The target is the transcriptional regulator SarA/SarZ/Rot-like helix-turn-helix domain-containing protein from Staphylococcus.

Target sequence: MTDENKAQLLKIYKKYNRVMSYIENKYKLTMNDIAILEIIQQNCRQQNMLMQPFLKIATTELDLSRTKVLASIRRLINQDRVSKLRSTKDERKVFLSMTEENNTKYQTLLDEIEAQVD

Starting minibinder sequence: SERRASAIAAEDARALIRMLRSLRDDTPATREALRVAEGYARVLETGLGGSEVIVFAQMFISLLALHILRVAARQARRRAGGGGRQ

All structures and binding effects described here are computed predictions, and none has been measured.

In our computational screen, leucine in place of Glu52, in the binder's third helix, is predicted to weaken binding relative to the starting design. The glutamate rests against target Leu110, which might seem a natural partner for another leucine. The variant cannot be placed reliably on the target, however, so the loss has no clear structural explanation. The starting design remains the current lead.

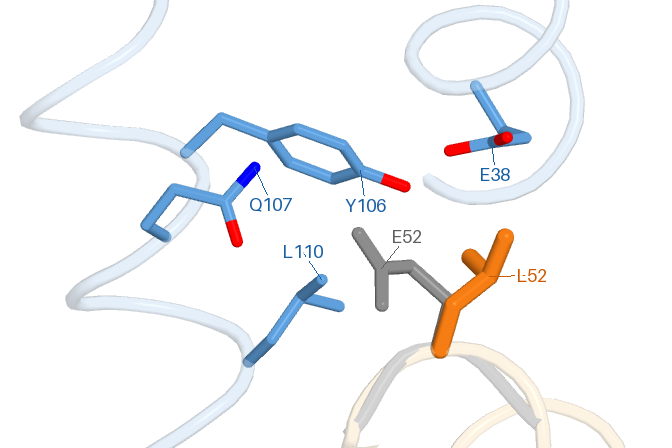
Leucine in place of Glu52 near target Glu38, Tyr106, Gln107 and Leu110, with the old side chain gray, the new one orange and the target's residues blue. Dashes in these pictures mark polar contacts in a single prediction; the text follows the consensus of the predictions, so the two can differ.

With glutamine in place of Asp12 and histidine in place of Ala15, both in the first helix, predicted binding weakens. Binder Asp12 forms a salt bridge with target Lys15, hydrogen-bonds to Tyr16 and lies against Ile12 and Tyr16, while binder Ala15 only grazes target Gln8 and Ile12. The new contacts are uncertain. Either the missing charge or the bulky ring could be responsible, and neither substitution is kept.

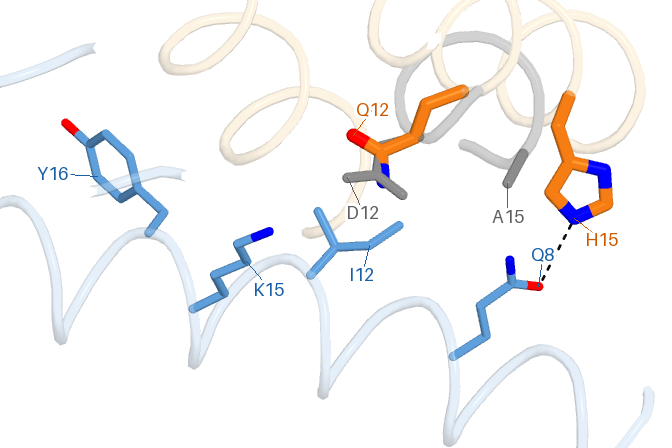
Glutamine in place of Asp12 and histidine in place of Ala15, with target Gln8, Ile12, Lys15 and Tyr16.

Leucine in place of Phe56 appears detrimental to modelled binding. The phenylalanine projects from the third helix onto target Ile34, Ala35 and Glu38. No dependable bound structure emerges for the variant, but a smaller, branched side chain plausibly covers this patch less fully than a flat ring. The phenylalanine stays.

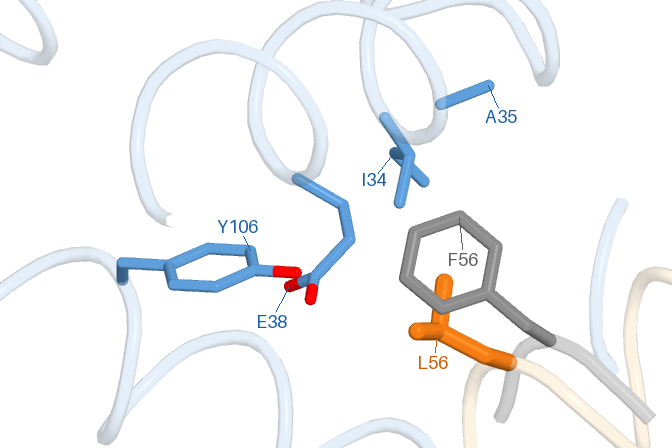
Leucine in place of Phe56, with target Ile34, Ala35, Glu38 and Tyr106.

The variant with methionine in place of Asp12 and leucine in place of Val55 shows a large loss in predicted affinity. Methionine cannot reproduce the aspartate's salt bridge to target Lys15, and leucine may fit poorly where the compact valine of the third helix meets target Leu110 and Ile113. The bound arrangement is unresolved and the two effects cannot be separated. Both substitutions are dropped.

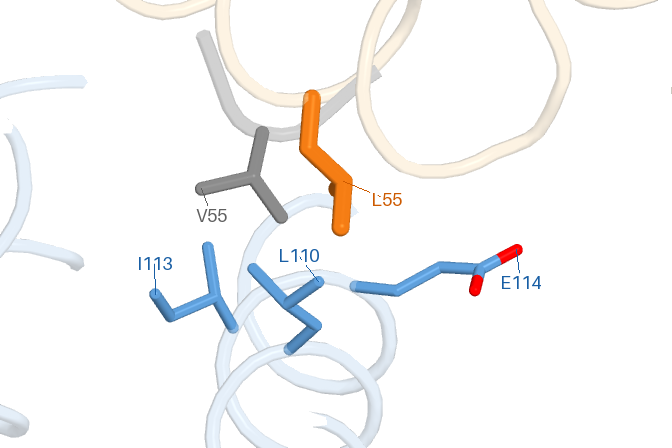
Leucine in place of Val55, with target Leu110, Ile113 and Glu114.

Phenylalanine in place of Ala5, together with asparagine in place of Asp12, is predicted to weaken binding greatly. The first-helix alanine sits against target Glu114, where a large ring may be hard to accommodate, although the variant's contacts cannot be established. Asparagine preserves the aspartate's shape but removes its charge. All three variants that neutralize binder Asp12 fare poorly, suggesting that its pairing with target Lys15 matters, though each carries a second substitution. The current lead is unchanged.

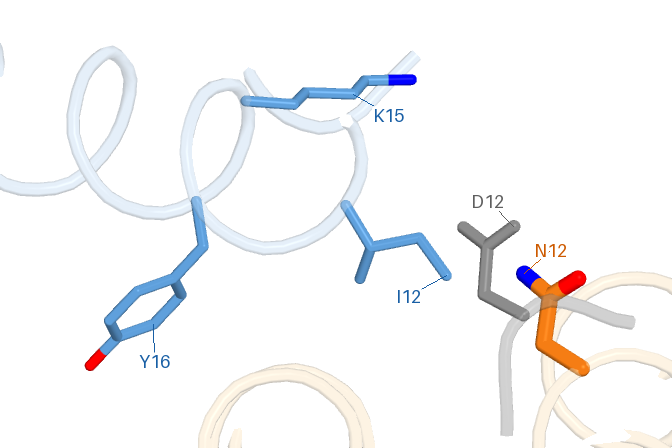
Asparagine in place of Asp12, with target Ile12, Lys15 and Tyr16.

With lysine in place of Ser51, predicted binding improves. The serine, in the third helix, hydrogen-bonds to target Glu114. Lysine instead lies along target Leu110 and Asp111 and forms a salt bridge with the latter. A hydrocarbon stem ending in a positive charge probably suits this spot, where a nonpolar residue adjoins an acidic one. This variant becomes the current lead.

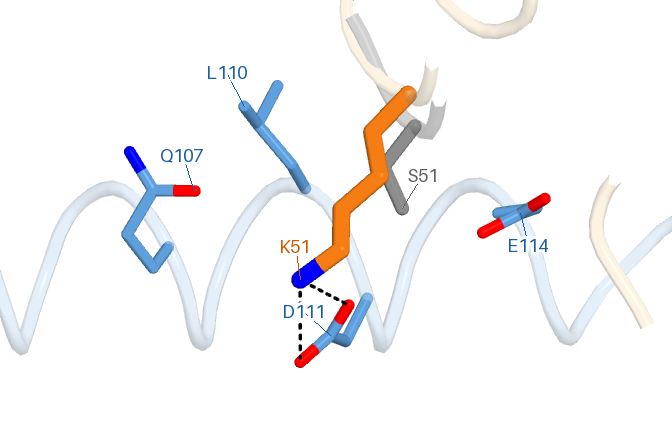
Lysine in place of Ser51, with target Gln107, Leu110, Asp111 and Glu114.

Glycine in place of Ala15 appears highly detrimental to computed binding. The alanine makes only glancing contact with target Gln8 and Ile12, which hardly explains so large an effect, and the variant has no well-defined position on the target. Because glycine makes the backbone more flexible, it may destabilize the first helix. The alanine is retained.

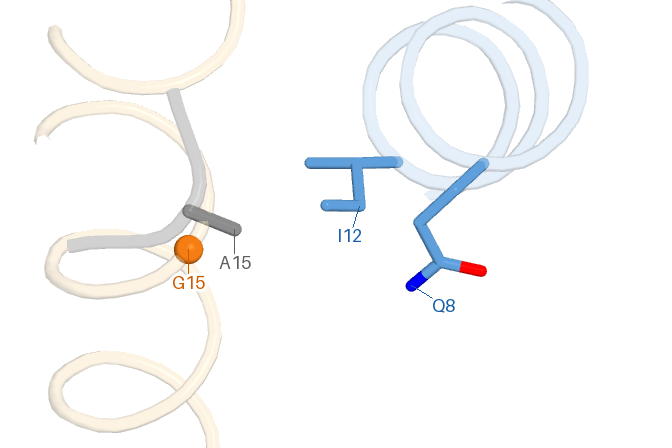
Glycine in place of Ala15, with target Gln8 and Ile12.

The variant with isoleucine in place of Met19 shows a gain in predicted affinity. Isoleucine keeps the methionine's contacts with target Gln8 and Leu9 and adds Asn5. Nearby in the first helix, binder Leu16 now meets target Leu9, and binder Arg18 hydrogen-bonds to target Asn5 and Gln8. The shorter, stiffer side chain may let the helix settle more closely against the target. It joins Lys51 in the current lead.

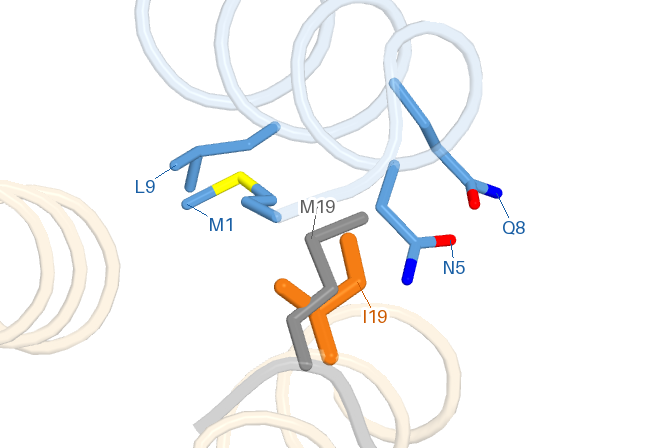
Isoleucine in place of Met19, with target Met1, Asn5, Gln8 and Leu9.

In our screen, arginine in place of Lys51 is predicted to weaken binding. In the current lead, the lysine hydrogen-bonds to target Gln107, touches Leu110 and forms a salt bridge with Asp111. Arginine preserves all of these and adds packing against Gln107 and Asp111, while binder Glu2 loses its packing against target Glu114. These contacts do not readily account for the decline, and lysine is kept.

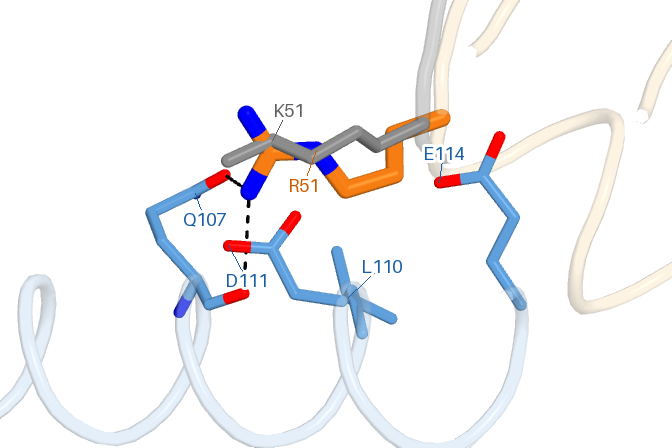
Arginine in place of Lys51, with target Gln107, Leu110, Asp111 and Glu114.

With tyrosine in place of Ser62, modelled binding improves. From the third helix, the small serine reaches only target Tyr16. Tyrosine spans target Tyr13, Tyr16, Asn17, Met20 and Met31, and hydrogen-bonds to Asn17. The likely explanation is that its ring fills a space lined with aromatic and methionine side chains that serine leaves largely empty. The substitution is carried forward.

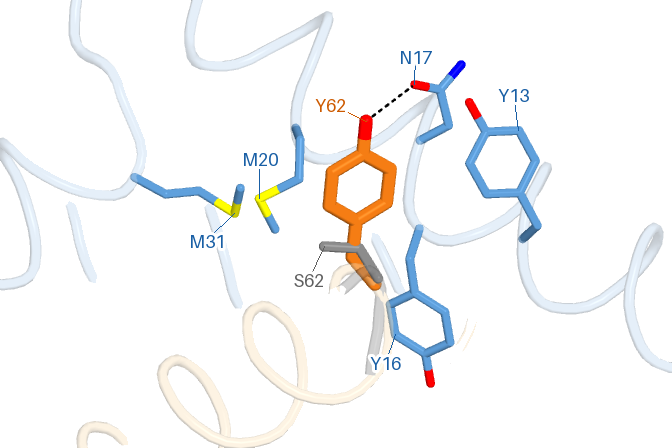
Tyrosine in place of Ser62, with target Tyr13, Tyr16, Asn17, Met20 and Met31.

Serine in place of Ala65 appears inconsequential for predicted binding. Both residues lie against target Tyr13, about one helical turn beyond binder Tyr62. Serine is close to alanine in size, and its hydroxyl gains no hydrogen bond to the target, which may explain their equivalence. The current lead keeps alanine.

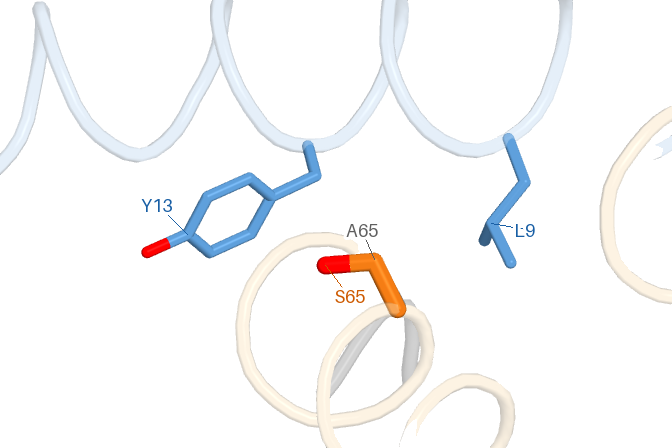
Serine in place of Ala65, with target Leu9 and Tyr13.

The variant with glutamine in place of Leu66 shows essentially no change in computed affinity. Glutamine maintains the leucine's contact with target Tyr13, so this third-helix position does not seem to require a fully nonpolar side chain. The substitution is not adopted.

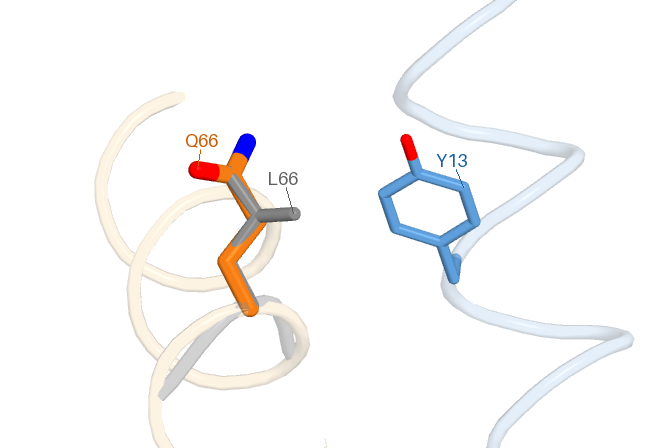
Glutamine in place of Leu66, with target Tyr13.

Arginine in place of Gly82 is predicted to leave binding about the same. The position lies near the binder's C-terminus, and neither residue makes a lasting contact with the target. Added positive charge presumably offers little without an acidic partner in reach. The current lead stands.

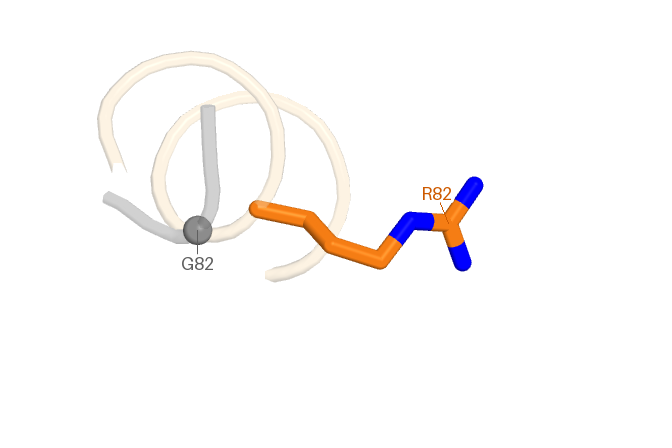
Arginine in place of Gly82, with no target residue close enough to be drawn.

With isoleucine in place of Leu66, predicted binding holds steady. Isoleucine meets target Tyr13 just as leucine and glutamine do. The contact thus seems to tolerate changes in branching as well as polarity, and leucine remains in the current lead.

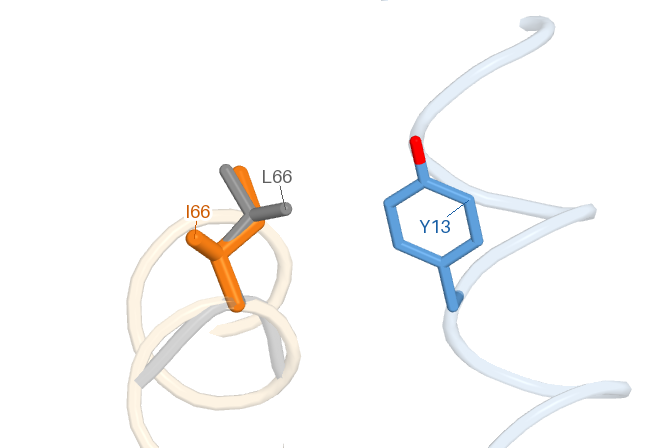
Isoleucine in place of Leu66, with target Tyr13.

Arginine in place of Glu2, combined with histidine in place of Ala5, appears beneficial to modelled binding. At the start of the first helix, the glutamate holds a negative charge close to target Glu114, whereas arginine forms salt bridges with both Glu114 and Asp111. The alanine touches only target Glu114, while histidine extends to Val117 and Asp118 and hydrogen-bonds to Glu114 and Asp118. Elsewhere, binder Lys51 trades its hydrogen bond to target Gln107 for packing against Asp111, and binder Glu52 loses both its contact with target Leu110 and its proximity to the like-charged Glu38. A better match to this acidic surface probably underlies the gain, though neither substitution can be credited alone. Both enter the current lead.

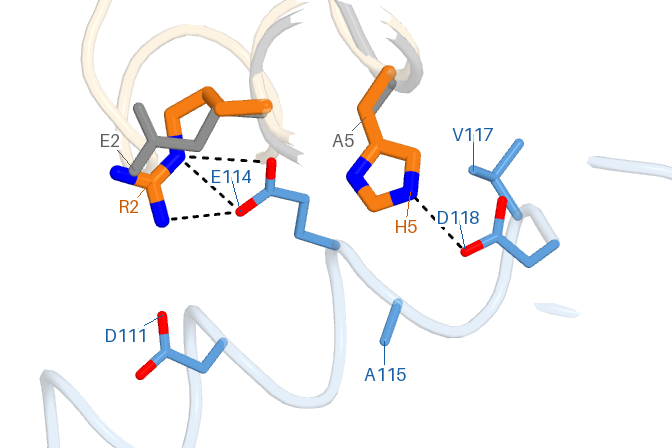
Histidine in place of Ala5 and arginine in place of Glu2, with target Asp111, Glu114, Val117 and Asp118.

The variant with asparagine in place of His5 and glycine in place of Ala9 shows a loss in predicted affinity. The histidine's contacts give way to a hydrogen bond with the backbone of target Glu114, and binder Arg2 loses its salt bridge to target Asp111. Glycine, like alanine, only skims target Tyr16, but it may loosen the first helix. Either substitution could contribute, and gains elsewhere, including a hydrogen bond from binder Tyr62 to target Asn17, evidently do not compensate. Neither is kept.

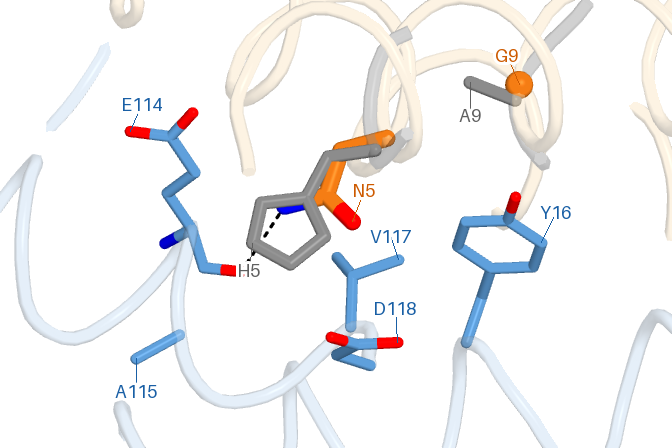
Asparagine in place of His5 and glycine in place of Ala9, with target Tyr16, Glu114, Val117 and Asp118.

In our screen, leucine in place of Gln58 is predicted to leave binding essentially unchanged. Leucine retains this third-helix position's contact with target Tyr16 and adds Val117. Binder Arg4 and Ile8 gain packing against target Asp118, but binder His5 loses its hydrogen bond to that residue and binder Asp12 loses touch with target Ile12. These shifts may roughly cancel, and glutamine stays.

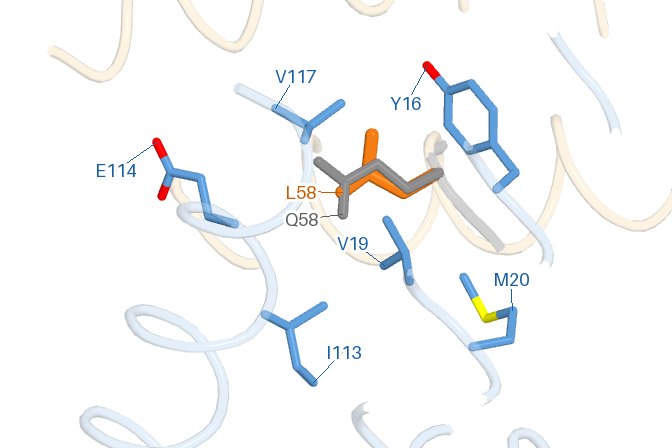
Leucine in place of Gln58, with target Tyr16, Val19, Met20, Ile113, Glu114 and Val117.

With methionine in place of Leu69, computed binding holds steady. Both side chains reach from the third helix to target Leu9 and Tyr13. A nonpolar residue of similar volume apparently serves equally well, and the current lead is retained.

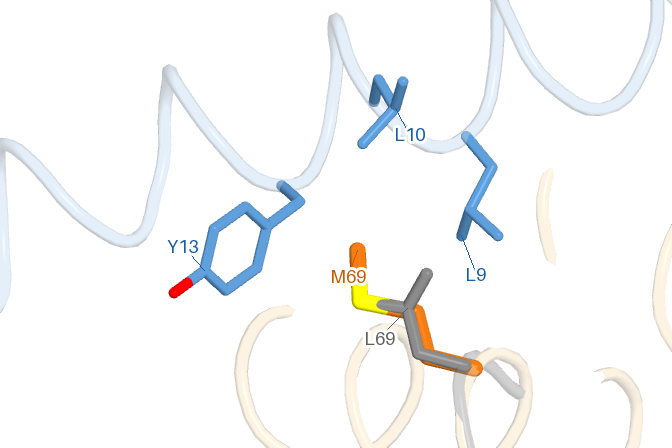
Methionine in place of Leu69, with target Leu9, Leu10 and Tyr13.

Valine in place of His5, paired with asparagine in place of Ile54, appears inconsequential for predicted binding. Valine still rests against target Glu114 and Val117 but gives up the histidine's hydrogen bonds and its contact with Asp118. In the third helix, asparagine keeps the isoleucine's contact with target Glu114 and adds a hydrogen bond to it, while binder Lys51 regains its bond to target Gln107. These additions may offset the losses, or the histidine's hydrogen bonds may be dispensable. The pair is not carried forward.

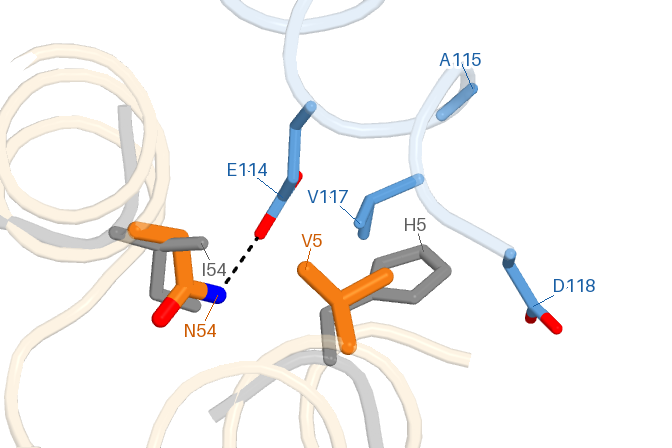
Valine in place of His5 and asparagine in place of Ile54, with target Glu114, Ala115, Val117 and Asp118.

The best design overall carries arginine in place of Glu2, histidine in place of Ala5, isoleucine in place of Met19, lysine in place of Ser51 and tyrosine in place of Ser62. It is predicted to bind far better than the starting design, and its interface is modelled with confidence.

Final sequence: SRRRHSAIAAEDARALIRILRSLRDDTPATREALRVAEGYARVLETGLGGKEVIVFAQMFIYLLALHILRVAARQARRRAGGGGRQ

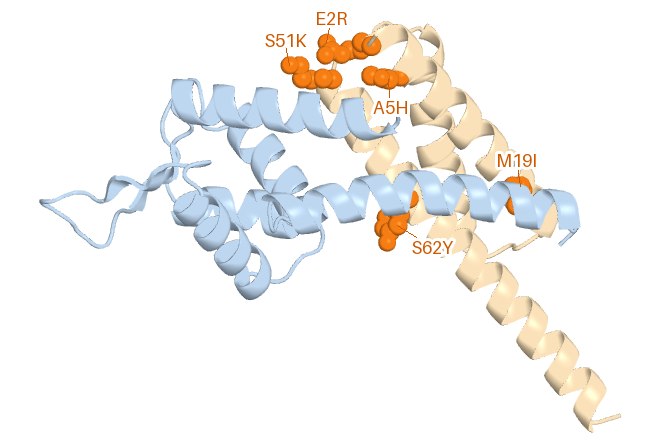
The whole final complex, with the target pale blue, the binder pale orange and the side chains that differ from the start as orange spheres.

Against this target, the predictions favor a binder that combines complementary charge with well-fitted nonpolar packing. The target's acidic Asp111, Glu114 and Asp118 are met by binder Arg2, Arg4 and Lys51, with histidine at position 5 alongside them. Target Lys15 is matched by the opposite charge, binder Asp12. Aromatic side chains are favored at binder position 62, among target Tyr13, Tyr16, Met20 and Met31, and at position 56, over target Ile34 and Ala35. Isoleucine is preferred to methionine at binder position 19, facing target Asn5, Gln8 and Leu9. Binder positions 58, 65, 66 and 69 also touch the target but accept the substitutions tried with little predicted effect.

The predictions argue against glycine at binder position 15, leucine at 52 or 56, and arginine as a stand-in for Lys51. On the weaker evidence of paired substitutions, they also disfavor neutralizing binder Asp12, leaving an acidic residue at position 2, and introducing phenylalanine or asparagine at 5, glycine at 9 or leucine at 55.